Minibinder design against an ESX-1 secretion-associated protein

The starting design is a 74-residue minibinder whose two helices, joined by a loop, lie along the mostly helical surface of an ESX-1 secretion-associated protein from Actinomycetes. All structures and effects described here are computed, not measured by experiment.

Target: MSSLFTDAAELRAYAEYLRTEAQEFETIRKYVHATACDKAGFTGLLTLLQPGVDVVRALFDETLDFGKSKLEGTASAMEATASSYEAVERAQLAIFNGILK

Starting design: MSEEEIKKDKEELKKILEAFQKAAKKFQEISKKLEEDQPKFPGVPPDAKKNLEEIQKAFQEFLEKYVEVLEKLA

Binder helix 1 runs from target F42 and L46 to target Y14, and the binder's loop covers target L11 and M78. Helix 2 returns along target T74, F66, F60 and L49. The interface is largely hydrophobic, with salt bridges from binder K26 to target E21 and binder E54 to target K70. Each variant is made from and compared with the current lead, initially the starting design. Mutations always refer to the binder.

Variant 1. I30A weakens predicted binding. In helix 1, I30 rests against target Y17 and E21, and with alanine the binder cannot be placed reliably. A methyl group is probably too small to fill this space.

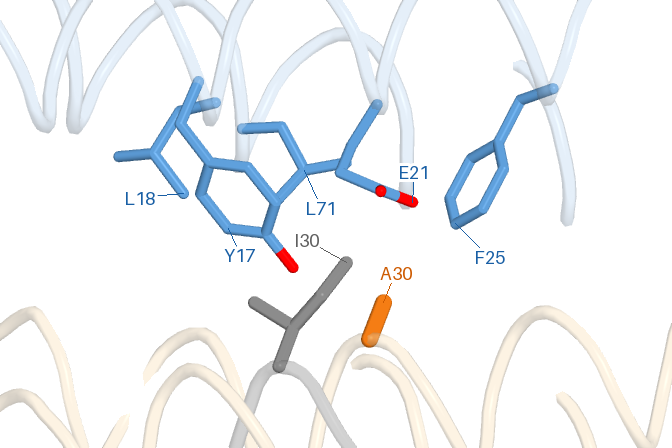
I30A beside target Y17, E21 and L71, with the old side chain gray, the new one orange and target residues blue. The close-ups each come from a single predicted structure, whose polar contacts are dashed; a bond that most other predictions lack is treated as absent in the text.

Variant 2. I16M leaves predicted binding about the same. Methionine keeps this helix 1 position's contact with target A36 and reaches target F42 and V53, while binder A23 loses target I28. The longer hydrophobic side chain seems to fit without net benefit.

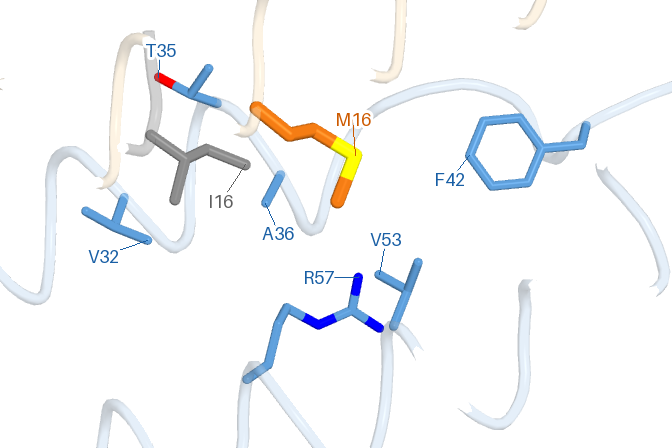
I16M with target A36, F42 and V53.

Variant 3. A23I, F62W and L73A together have a negative predicted effect. Originally A23 in helix 1 meets target I28, while in helix 2 F62 covers target V56, L59 and F60, and L73 meets target L46 and L49. The variant has no dependable pose. Crowding at 23 or 62 and lost packing at 73 are all plausible causes.

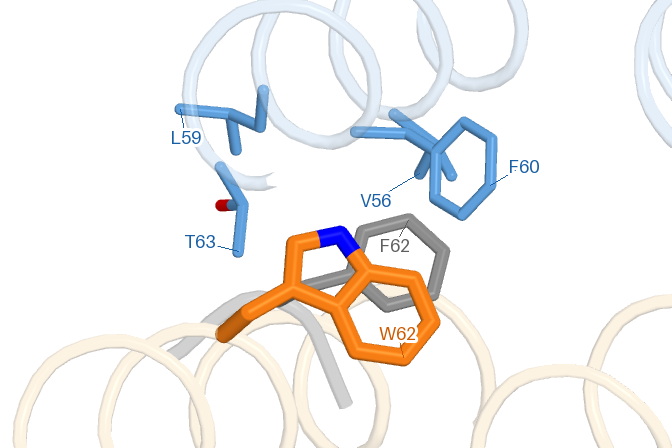
F62W with target V56, L59, F60 and T63.

Variant 4. L34I, F59L and F62Q make little difference to predicted binding. In helix 1, I34 stays against target Y14 and adds L18, but loses the backbone hydrogen bond to Y14. In helix 2, position 59 lets go of target T63 and L64, and position 62 of target V56, L59 and F60. The contacts do not explain why losing this aromatic packing costs so little.

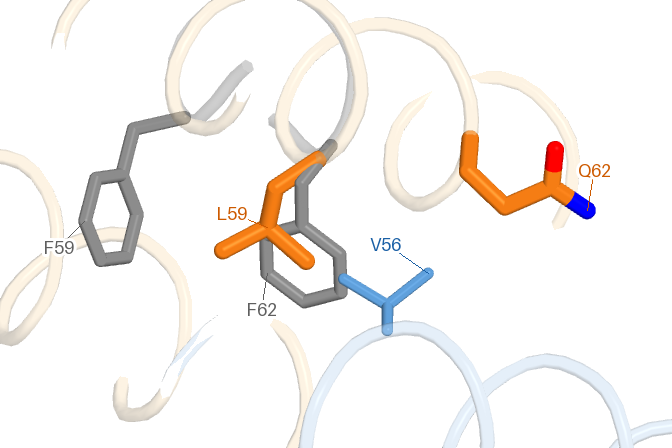
F62Q and F59L near target V56, with the old binder laid onto the new pose.

Variant 5. K65P is neutral for predicted binding. This helix 2 position loses target L59 and the pose shifts, with binder D9 gaining a hydrogen bond to the backbone of target L45 and binder E12 reaching target G41 and L46. Proline usually strains a helix, but these gains may compensate.

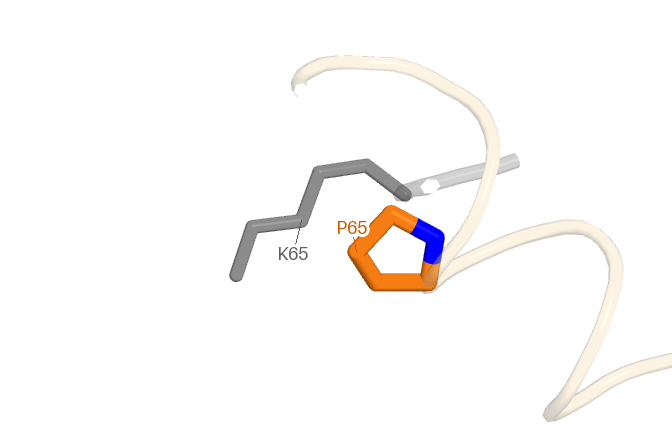
K65P, with the old binder laid onto the new pose and no target residue close enough to draw.

Variant 6. I30L, A48M and L52G give a large predicted gain and become the current lead. L30 keeps target E21 and trades Y17 for F25 and L71. Early in helix 2, A48 only grazes target T74, whereas methionine reaches target Y14 and M78, a plausible fit for its flexible, nonpolar chain. G52 gives up a marginal contact with target L71. Binder D9 also gains a hydrogen bond to the backbone of target L45. This variant alone cannot apportion credit among the mutations.

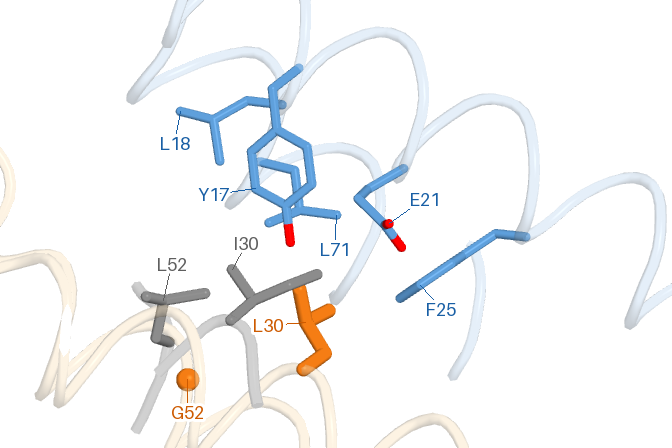
I30L and L52G with target Y17, E21, F25 and L71.

Variant 7. With K15I, predicted binding is much weaker. K15 in helix 1 has no lasting target contact, while isoleucine meets target T35. The pose shifts, binder D9 swaps its hydrogen bond from the backbone of target L45 to that of T43, and binder E12 leaves target G41 and L46. The new contact may draw the helix out of a better position.

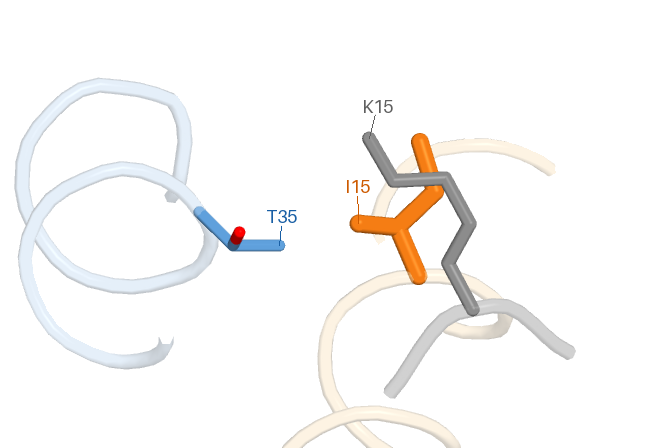
K15I beside target T35.

Variant 8. I16L, K33F and I55M bring a large predicted loss. I16 sits against target A36 and F42, whereas leucine only brushes the surface. In helix 1, F33 adds target Y14 and L18 to the lysine's contact with Y17. In helix 2, M55 adds target K70 to G67 and L71. The pose shifts and binder E12 again leaves target G41 and L46, so local gains may come at the expense of the overall fit.

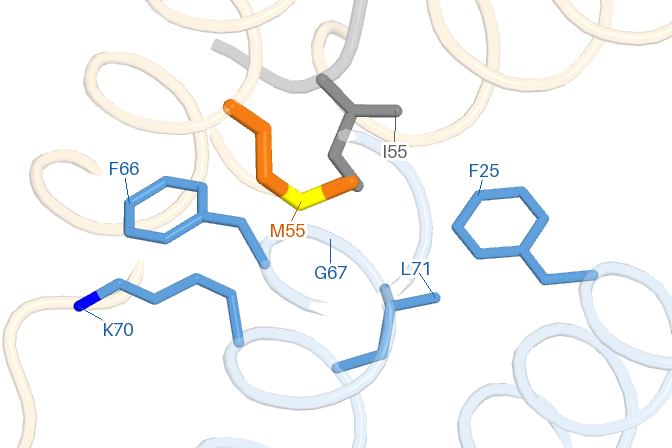
I55M with target G67, K70 and L71.

Variant 9. The predicted effect of I16F, K26R and P45Y is strongly negative. F16 keeps target A36 but exchanges F42 for V53 and V56. R26 preserves the salt bridge to target E21 and the packing on target I28. In the loop, P45 skims target A77, and tyrosine finds no stable partner. Bulk at 16 or loss of the loop's rigid proline could be responsible.

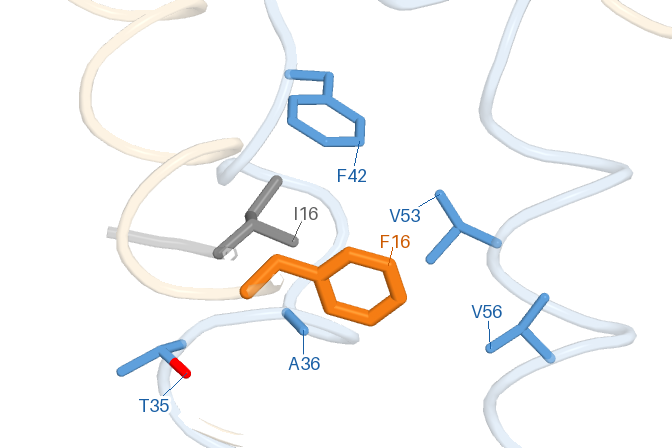
I16F with target A36, F42, V53 and V56.

Variant 10. D9N, M48R and L70E weaken predicted binding greatly. In helix 1, position 9 loses target G44, L46 and the hydrogen bond to L45, meeting target V53 instead in a shifted pose. R48 leaves target Y14 and M78 for T74, and E70 in helix 2 loses the leucine's contact with target L49. Both put charge where hydrophobic packing was, a likely cost that cannot be separated from D9N.

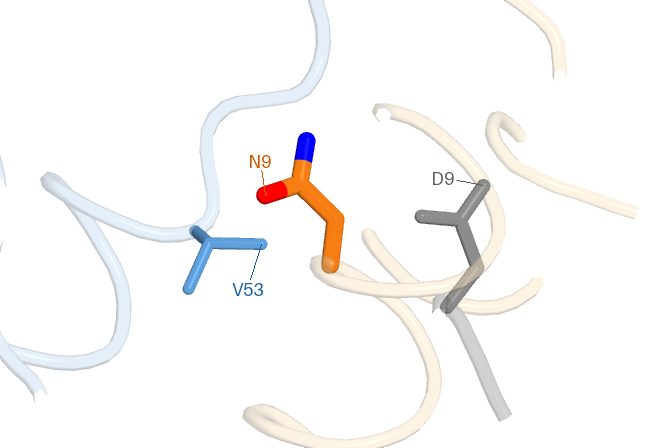
D9N near target V53, with the old binder laid onto the new pose.

Variant 11. K8V produces a large predicted loss. Neither side chain at this helix 1 position holds a target contact. Elsewhere, binder E12 leaves target G41 and pairs with target K39, while binder I16 loses target F42. The effect looks indirect, perhaps reflecting valine's poorer helix-forming tendency, and the contacts do not explain its size.

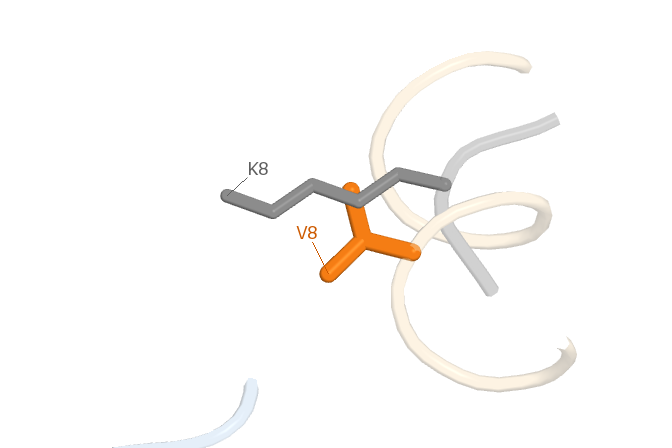
K8V, with no target residue close enough to draw.

Variant 12. Predicted binding is weaker with E12Q, I16M and N51M. In helix 1, Q12 keeps target G41 and L46, adding F42 and a hydrogen bond to the backbone of T35. M16 keeps target A36 and F42. In helix 2, M51 loses the asparagine's contact with target K70 and its hydrogen bond to target T74, which methionine's side chain cannot replace. That loss may outweigh the gains at 12, though it is not tested alone.

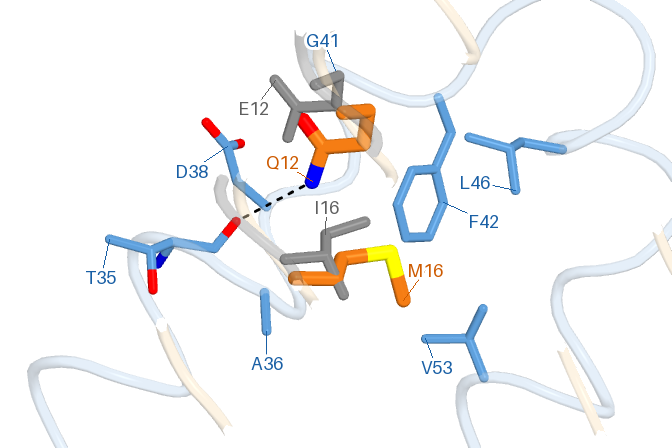
E12Q and I16M with target T35, A36, G41, F42 and L46.

Variant 13. L30N, F59Q and F62V make predicted binding far weaker, and the pose shifts. N30 retains target E21 but loses F25 and L71. Q59 gives up target F60 and hardly reaches T63, while V62 keeps target L59 and F60 but loses V56 and T63. Because variant 4 tolerates losing both phenylalanines, the polar residue at 30 is the likelier cause, though the backgrounds differ.

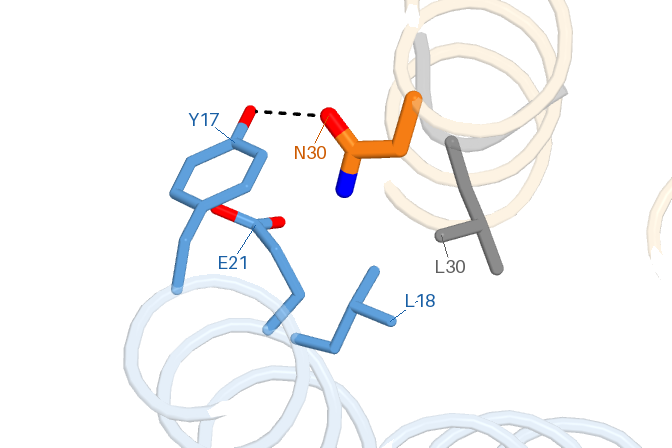
L30N with target Y17, L18 and E21, with the old binder laid onto the new pose.

Variant 14. M48A causes a large predicted loss. Restoring alanine removes the packing on target Y14 and M78, leaving a glancing contact with target T74. This isolates one mutation from variant 6 and supports M48 as a major contributor, probably because it spans two target helices.

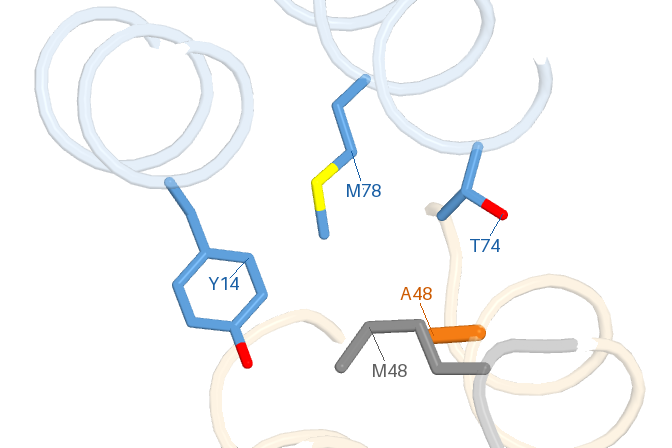
M48A with target Y14, T74 and M78.

Variant 15. L30I strengthens predicted binding and becomes the current lead. Isoleucine keeps target E21 and L71 and regains Y17 in place of F25. Binder F20 and A23 also gain target F60, and binder F27 gains target T63. Isoleucine's branching seems to suit this site better, suggesting that variant 6 improves despite I30L.

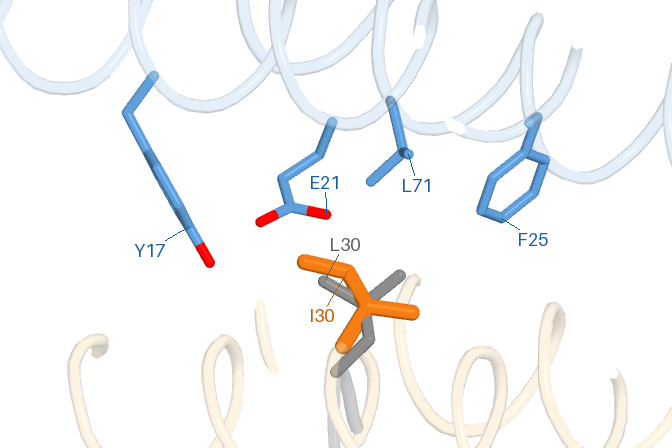
L30I with target Y17, E21, F25 and L71.

Variant 16. F20N, F41L and I55A have a negative predicted effect. In helix 1, N20 keeps target F60 but loses V32 and A36. In the loop, L41 keeps target Y14 but loses E10, L11 and M78. A55 scarcely reaches the surface around target G67 and K70 that isoleucine covers. The pose shifts, and the combined loss of hydrophobic surface is the likely cause.

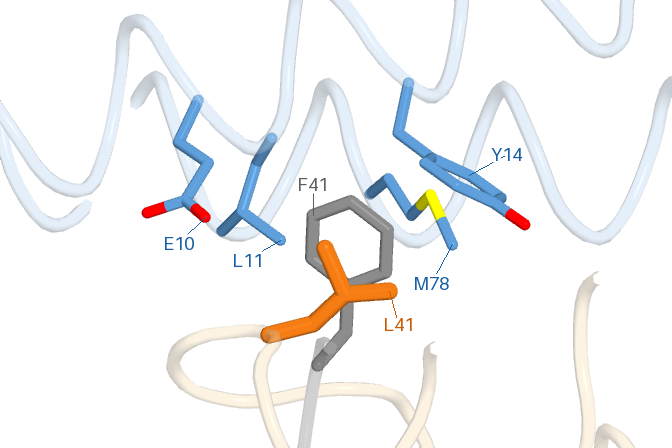
F41L with target E10, L11, Y14 and M78.

Variant 17. Predicted binding is weaker with D37L. At the end of helix 1, D37 packs against target Y14 and hydrogen-bonds to it. Leucine keeps only the packing, while binder M48 loses target Y14 and binder I30 loses target Y17. The carboxylate may help hold the tyrosine in place.

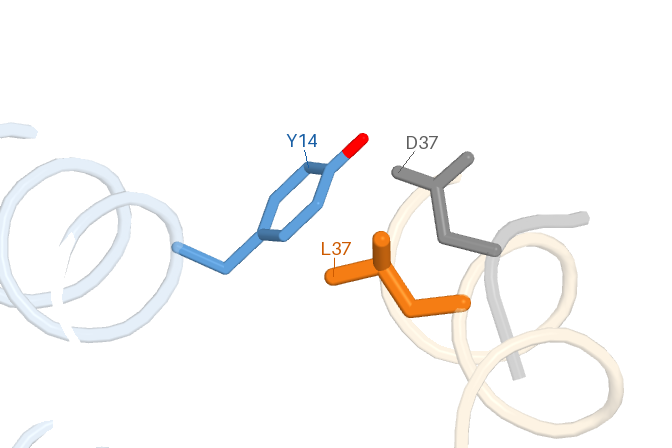
D37L beside target Y14.

The best design overall is variant 15, with a confidently modelled interface and much stronger predicted binding than the start. It differs from the start only by A48M and L52G, and the separate effect of L52G is untested.

Final design: MSEEEIKKDKEELKKILEAFQKAAKKFQEISKKLEEDQPKFPGVPPDMKKNGEEIQKAFQEFLEKYVEVLEKLA

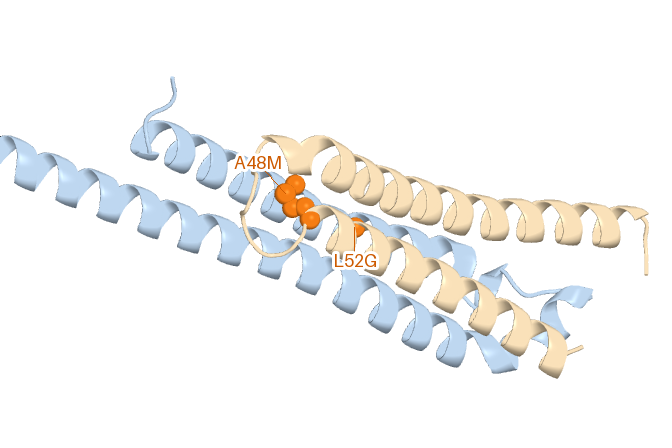
The final complex, with the target pale blue, the binder pale orange and side chains that differ from the start as orange spheres.

Against this target, the predictions most clearly favor methionine at binder position 48, reaching target Y14 and M78, isoleucine at 30, against target Y17, E21 and L71, and aspartate at 37, hydrogen-bonded to target Y14. Combined mutations give more tentative support to aromatic side chains at 20 and 41, isoleucine at 55, a medium-sized hydrophobic residue at 16, and the hydrogen bonds from binder D9 and N51. Positions 59, 62 and 65 appear more tolerant, at least in the starting design.

The predictions disfavor alanine at 30 or 48, probably also polar or charged residues there, and replacing binder K8 with valine or K15 with isoleucine. Added contacts often accompany weaker predicted binding when the start of binder helix 1 moves from its place against target G41 to L46.